Biochemist: A histidine sits in a target loop, just ahead of two phenylalanines, with the nanobody's CDR3 lying against it. The target is a DUF192 domain-containing protein from Bacillales, possibly a single domain.

Target: MPKLIRHQLQIKHANSFGKRLKGLLFYKEPITKEGLLIAPCNSVHMFFMRFPIDVVFLDQKNAVVKAIPNLKPWKMVAPVNGAYSALELPLGTIARNDIGEGDTIIL

Starting nanobody: QLQLVESGGGLVQAGGSMRLSCAASGSISDLQLGWHRQAPGKQRELVAAIRDTEIYLDDSVKGRFTISRDNTKNTVYLQMNSLKVEDTAVYYCARWYSRSLDTIYWGQGTQVTVSS

A model of the two together, with the target as the first chain:
């Protein structure tokens, strides 16, 4: 049964591209209490990221299309079919919330 | 849009050196820039990147390649020393400012051929 995922994170929405980029790329310490939703987005790269993160790709109804735990610096994810947005989360969020394909994320 | 033009490629003997240049049509001081390469039959790969003074070099080129930039000339350089046949590829200058792959802007590329 697909789940409705409720989280305790402050999710920032990337509606100003330059400002969103600066927020994550200059962090020297792993994020713990916040995430970033990038839309539209069906692929990501980790160039210049200083720590790994979890990435969840969502469709237009915020249903999980693909969940990628522990995406490490300098890696990238090719375009994900069906994805409308990418949700960047603290490392371990996917496991702690048991996030799987078909689940819906409350944003 | 900011244009990127690569130059400096060509044929070089193994063990030799070559410097690639990437001239931008505008300011690069706030940009993330780098060099990717694509060998025949392989996927394009990140070789080196620079953001302000922060530098990345792929493990395959550490100790042999150096990336630098001159903000007054809006130019990024890739100095390649101790070249190997496996460095043969088309080298692309690139810039990006988003986490999405589709926002990477690529130059047209310059061929580097290393002969034994």
């Amino acid at each position: 049964m697909p789940k409705l995922i409720r989280h305790q994170l402050q999710i920032k929405h990337a509606n100003s591209f330059g400002k969103r980029l600066k927020g994550l790329l200059f962090y020297k310490e792993p994020i713990t209490k916040e995430g970033l939703l990038i839309a539209p987005c069906n692929s990501v790269h980790m160039f210049f990221m200083r720590f790994p993160i979890d990435v969840v790709f969502l469709d237009q109804k915020n249903a999980v299309v693909k969940a990628i735990p522990n995406l490490k610096p300098w890696k990238m994810v090719a375009p994900v079919n069906g994805a409308y947005s990418a949700l960047e989360l603290p490392l371990g969020t996917i496991a702690r919330n048991d996030i799987g394909e078909g689940d819906t994320i409350i944003l | 849009q900011l244009q990127l033009v690569e130059s400096g490629g060509g044929l070089v003997q193994a063990g030799g050196s070559m410097r690639l240049s990437c001239a931008a049509s505008g300011s690069i001081s706030d940009l993330q820039l780098g060099w990717h390469r694509q060998a025949p039959g392989k996927q394009r790969e990140l070789v080196a990147a620079i953001r302000d003074t922060e530098i990345y070099l792929d493990d395959s080129v550490k100790g042999r390649f150096t990336i630098s930039r001159d903000n007054t000339k809006n130019t990024v350089y890739l100095q390649m020393n101790s070249l190997k046949v496996e460095d043969t590829a088309v080298y692309y200058c690139a810039r990006w400012y988003s986490r999405s792959l589709d926002t990477i802007y690529w130059g047209q590329g310059t061929q580097v051929t290393v002969s034994s």

How do they meet?

Structural biologist: Every structure and binding outcome here is predicted, not measured. Numbered sequentially along each chain, that histidine is target H45, which touches binder W96, S98, R99 and L101. The binder's other loops and framework surround target F47, F48 and W74. Each round builds on the best design so far, the incumbent, and is compared with it.

Biochemist: What about L57Y+R99M in the binder?

Structural biologist: L57 has no steady contact, while R99 hydrogen-bonds to target H45, touches M49 and forms a salt bridge with E88. The pair is predicted to strengthen binding greatly and becomes the incumbent. Y57 still lacks a partner. M99 keeps the backbone bond and nestles among target L24, L25, M49 and E88. This largely hydrophobic pocket may prefer methionine, though the round cannot separate the swaps.

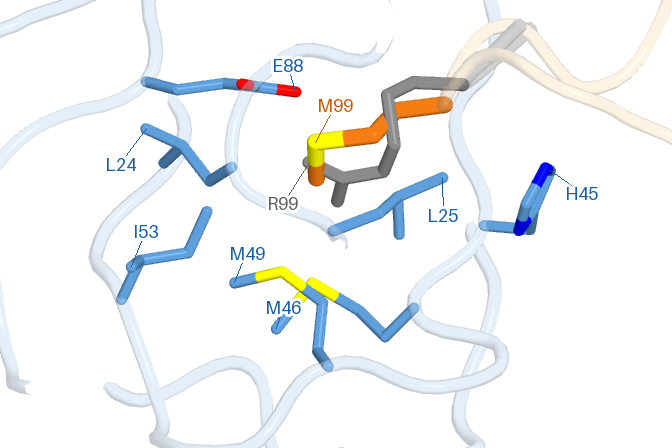
R99M beside target L24, L25, H45, M49 and E88, with the old side chain gray, the new orange and target residues blue. These views use one predicted model apiece and draw its polar contacts as dashes; a bond that most other predictions lack is treated as absent in the text.

Biochemist: And M99R+S100N?

Structural biologist: M99 occupies that pocket, and S100 only grazes target C41, S43 and H45. This is expected to hurt badly. R99 regains the salt bridge but loses both leucines, while N100 bonds to the backbone of target P40 and touches C41. Lost hydrophobic contact is a plausible cause.

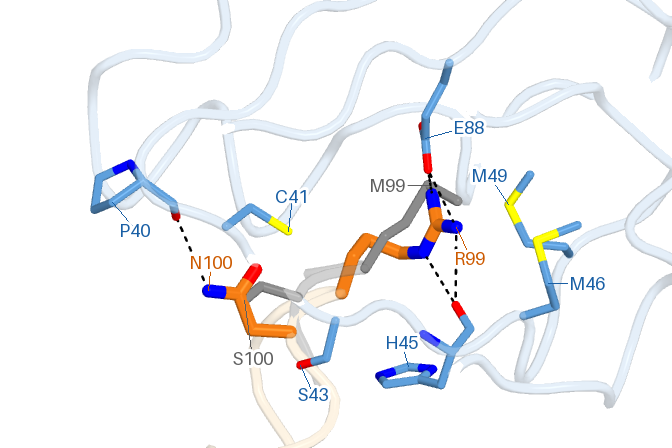
M99R+S100N near target P40, C41, H45, M49 and E88.

Biochemist: What does M99R+L101I do?

Structural biologist: Beside the pocket methionine, L101 lies against target S43, V44, H45 and M76. Binding is predicted to weaken sharply. R99 reaches target L25 and I38 but misses L24, and I101 loses H45. Burying a charge and branching near the backbone could both cost something.

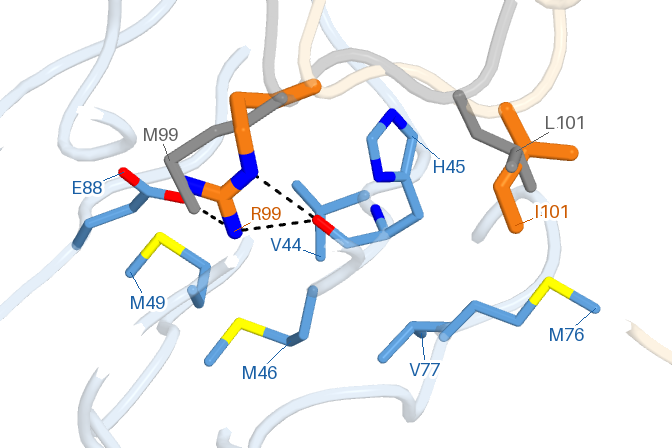
M99R+L101I with target V44, H45, M49, M76 and E88.

Biochemist: How about R51K+S100T?

Structural biologist: R51 bonds to the backbone of target L25 and rests against F26 and F48, whereas S100 makes only glancing contact. These swaps are expected to hurt greatly. T100 gains target R20 and I38, but K51 retains only F48. Lysine may lack the reach and flat bonding group of arginine, though threonine could share the blame.

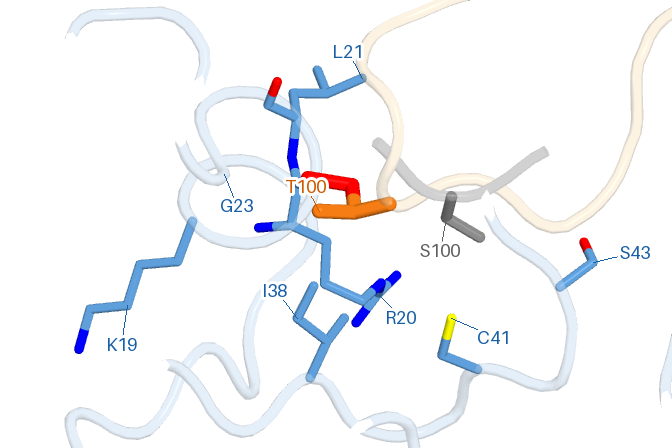
S100T among target R20, I38, C41 and S43.

Biochemist: And two tryptophans, Q32W+R51W?

Structural biologist: Both existing residues touch target F26 and F48. The pair is predicted to weaken binding severely. No reliable bound arrangement emerges, so crowding by the large rings is only a guess.

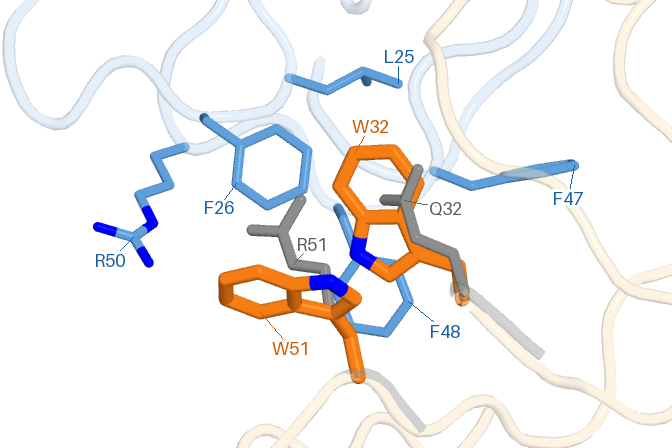
Q32W+R51W laid onto the incumbent's pose, near target L25, F26, F48 and R50.

Biochemist: What happens with W96Y+I104T?

Structural biologist: W96 spans target H45, F47 and F48, and I104 touches H45 and F47. This is expected to hurt, so the incumbent stays. Y96 keeps the same partners, but T104 merely brushes H45. Both side chains shrink, probably covering the aromatic patch less fully.

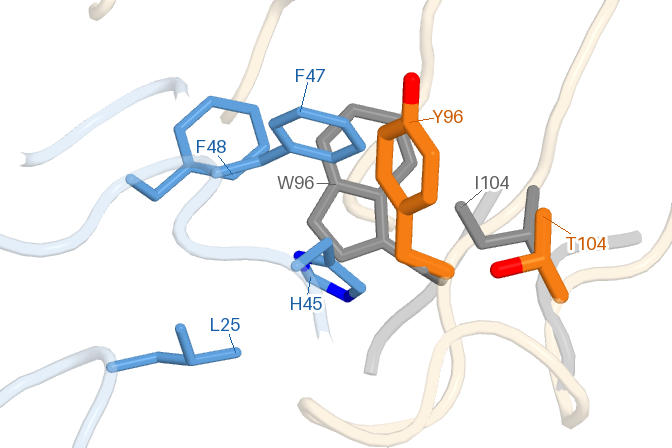
W96Y+I104T against target H45, F47 and F48.

Biochemist: What about S100N+L101M?

Structural biologist: S100 skims the surface, and L101 meets target S43, V44, H45 and M76. Together the swaps are predicted to strengthen binding, and both carry forward. N100 bonds to the backbone of target P40 and touches C41, while M101 keeps leucine's partners. The added hydrogen bond or methionine's flexibility might be responsible.

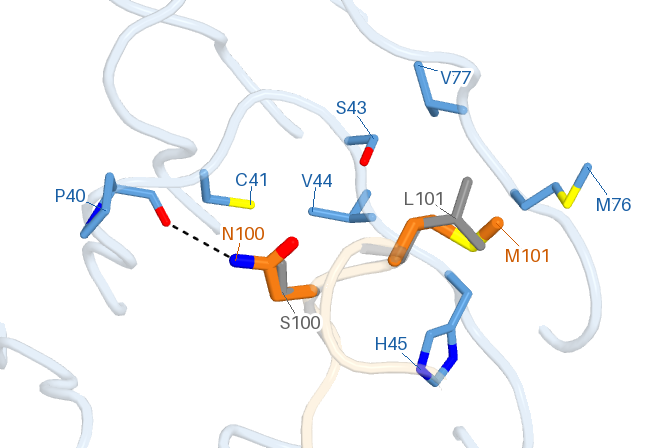
S100N+L101M beside target P40, C41, S43, V44, H45 and M76.

Biochemist: And S98T alone?

Structural biologist: S98 touches target L21 and bonds through its backbone to H45. Predicted binding is essentially unchanged, so serine stays. T98 loses the leucine contact but keeps the bond, which presumably depends little on the side chain.

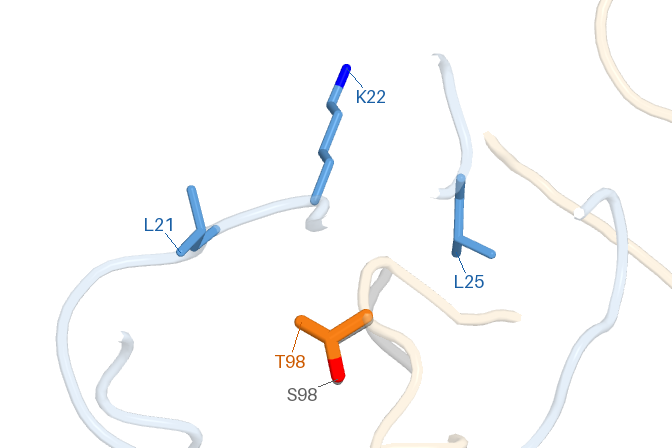
S98T near target L21, K22 and L25.

Biochemist: What does M99R do by itself?

Structural biologist: M99 contacts target L24, L25, M49 and E88. Replacing it is predicted to weaken binding greatly, which isolates this position's importance. R99 pairs with target E88 but loses L24. Binder Q32 and R51 also lose target F26, and R51 its bond to L25. The salt bridge apparently cannot repay putting a charge among hydrophobic residues and disturbing nearby contacts.

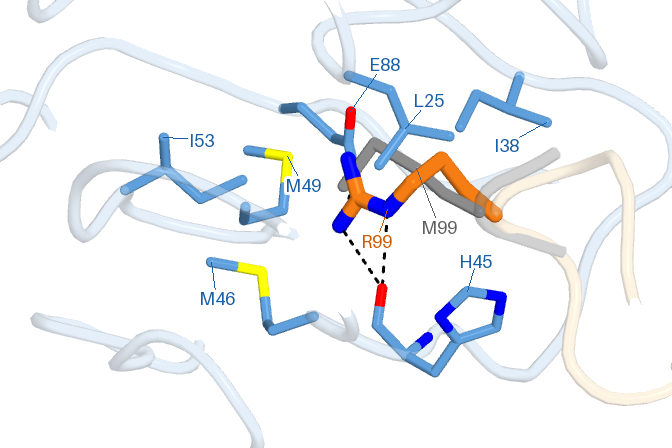
M99R among target L25, I38, H45, M49 and E88.

Biochemist: How does A49F+Y56F fare?

Structural biologist: A49 sits against target F48, and Y56 against W74. The combination is expected to hurt severely. There is no dependable pose to inspect. A ring may not fit in alanine's space, but the lost hydroxyl could matter too.

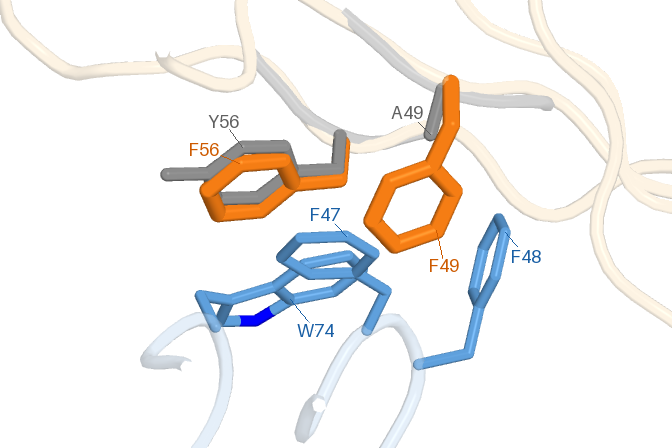
A49F+Y56F laid onto the incumbent's pose, beside target F47, F48 and W74.

Biochemist: And R51Y+N100L?

Structural biologist: R51 and N100 bond to the target backbone at L25 and P40, respectively. Binding is predicted to weaken markedly. Y51 still touches target F26 and F48, and L100 meets R20 and C41, but both hydrogen bonds vanish. Surface contact alone seems a poor substitute for them.

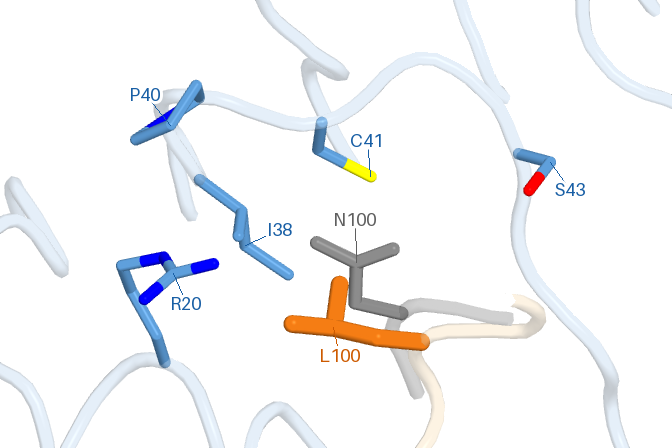
N100L near target R20, P40 and C41.

Biochemist: What about S98F+M101N?

Structural biologist: S98 touches target L21, while M101 lies along S43, V44, H45 and M76. This is expected to hurt a great deal. Yet F98 adds target R20, and N101 bonds to the backbones of H45 and V77, so the contacts offer no clear explanation. Stripping water from asparagine in a greasy spot may be costly.

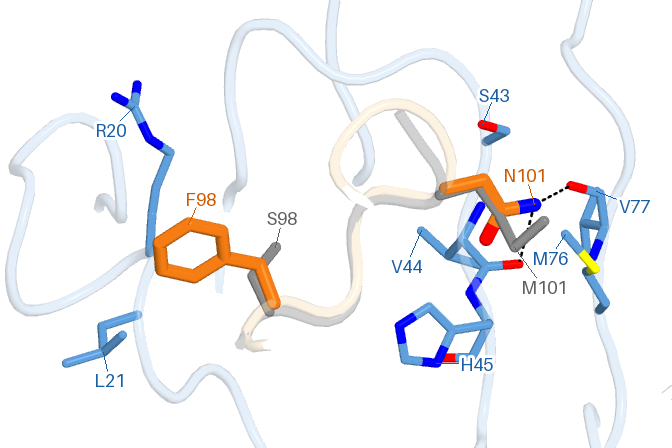
S98F+M101N with target R20, L21, H45, M76 and V77.

Biochemist: And S98I+M99E?

Structural biologist: Both existing residues bond through their backbones to target H45, with M99 filling the pocket. The swaps are predicted to weaken binding drastically, leaving no trustworthy pose. Glutamate would bring a negative charge near target E88 and the leucines, a likely penalty, although isoleucine's share is unknown.

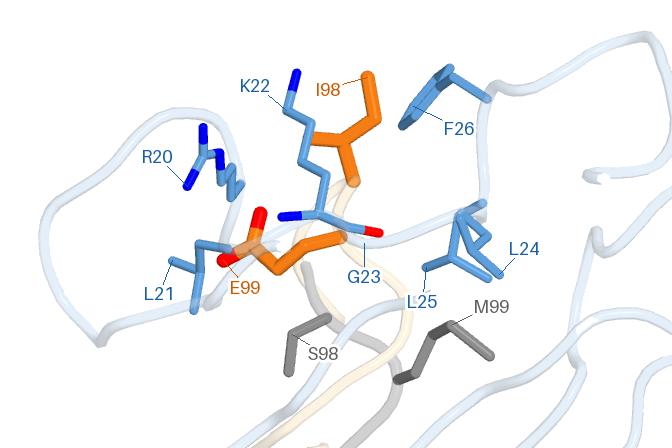
S98I+M99E laid onto the incumbent's pose, near target L21, L24, L25 and F26.

Biochemist: What does T103D do?

Structural biologist: T103 has no lasting target contact. The swap is expected to help and joins the incumbent. D103 forms a salt bridge with target R20, while binder S98 loses target L21. The new charge pair probably explains the gain, since it requires no charge inside the pocket.

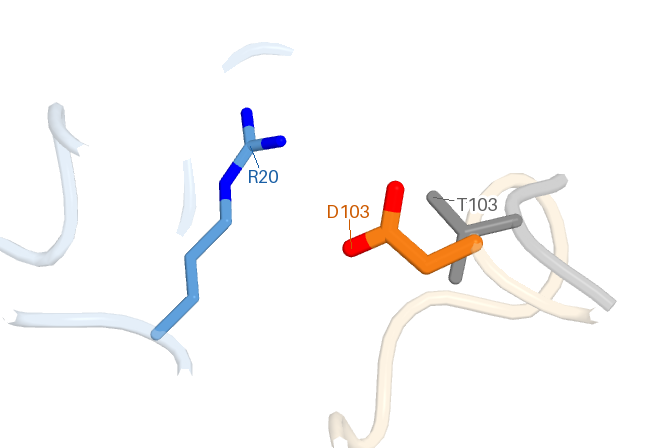
T103D beside target R20.

Biochemist: How about M99R+M101I?

Structural biologist: M99 holds the target leucines, and M101 covers target S43 through H45 and M76. Predicted binding weakens greatly. R99 exchanges the leucines for the E88 salt bridge, and I101 gains target V77 but loses H45. Arginine alone could account for this, so isoleucine's effect is unclear.

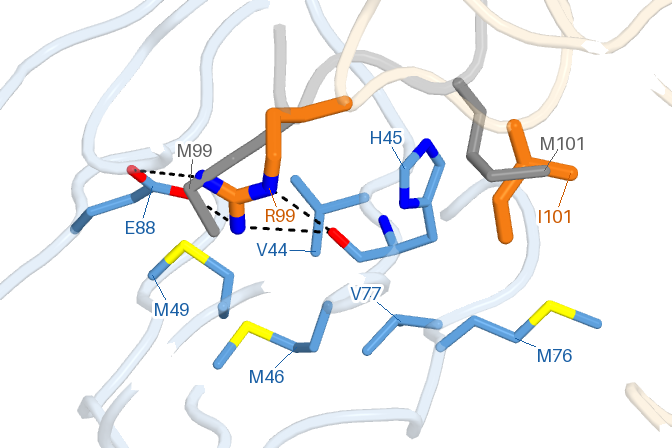
M99R+M101I among target H45, M49, M76, V77 and E88.

Biochemist: And W96S+M99R?

Structural biologist: W96 covers target H45, F47 and F48, near M99 in its pocket. The pair is expected to hurt badly. S96 scarcely reaches target H45 and F47, and R99 meets I38 but leaves both leucines. Losing the large ring probably compounds arginine's cost.

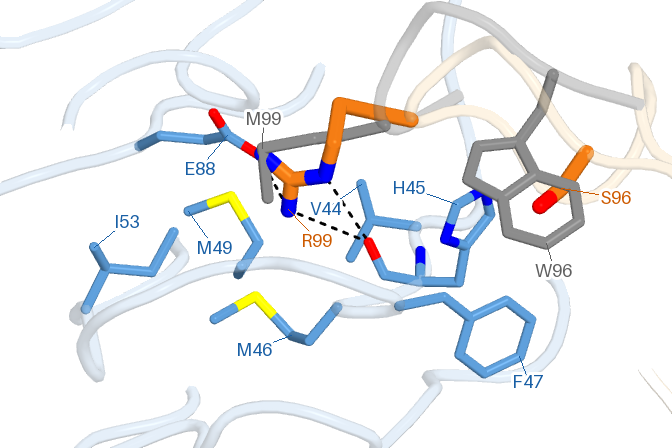
W96S+M99R near target H45, F47, M49 and E88.

Biochemist: What about Y97V+M99R?

Structural biologist: Y97 leans on target L21, and M99 on L24, L25, M49 and E88. These swaps are predicted to weaken binding sharply. V97 keeps its partner, but R99 loses target L24, and binder Q32 and R51 shed contacts too. The resemblance to M99R alone points toward arginine.

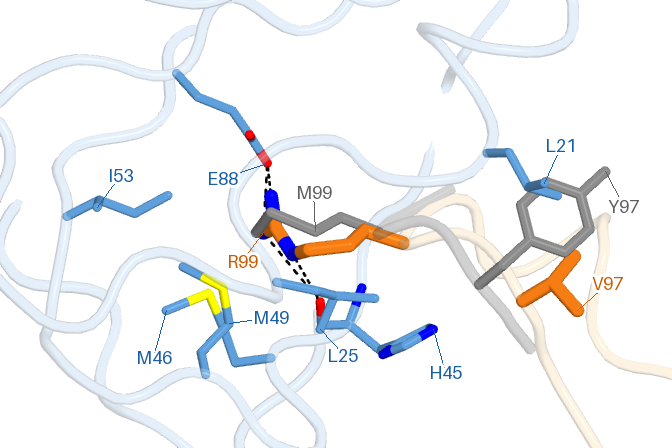
Y97V+M99R with target L21, L25, H45, M49 and E88.

Biochemist: Which design comes out best overall?

Structural biologist: The one carrying L57Y+R99M+S100N+L101M+T103D. Together these swaps are predicted to strengthen binding greatly over the start, with a confidently modelled interface.

Its sequence: QLQLVESGGGLVQAGGSMRLSCAASGSISDLQLGWHRQAPGKQRELVAAIRDTEIYYDDSVKGRFTISRDNTKNTVYLQMNSLKVEDTAVYYCARWYSMNMDDIYWGQGTQVTVSS

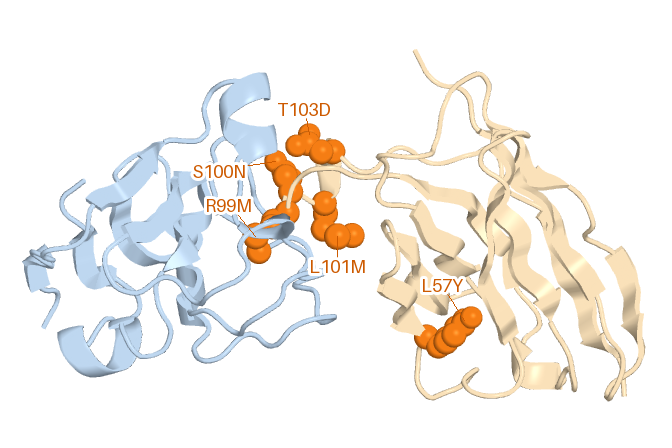
The whole final complex, with the target pale blue, the binder pale orange and side chains differing from the start as orange spheres.

Biochemist: So what does this target want from a binder?

Structural biologist: The predictions favor a CDR3 whose backbone bonds to target S43 and H45, with methionine at binder position 99 in the pocket of target L24, L25 and M49. They also favor aspartate at 103 facing target R20. Single swaps support both side chains.

Evidence from paired swaps is less direct. It favors a large aromatic at binder 96 over target H45, F47 and F48, asparagine at 100 for the target's P40 backbone, and a flexible hydrophobic residue at 101 near target M76. Arginine at binder 51 suits target L25, F26 and F48. Binder H36, L46 and E54 also make contacts but go untested, and Y57 has no demonstrated role.

Above all, the predictions argue against charge at binder 99, even when it offers a salt bridge. More tentatively, they discourage bulky rings at 32, 49 and 51, smaller side chains at 96 and 104, and a polar residue at 101.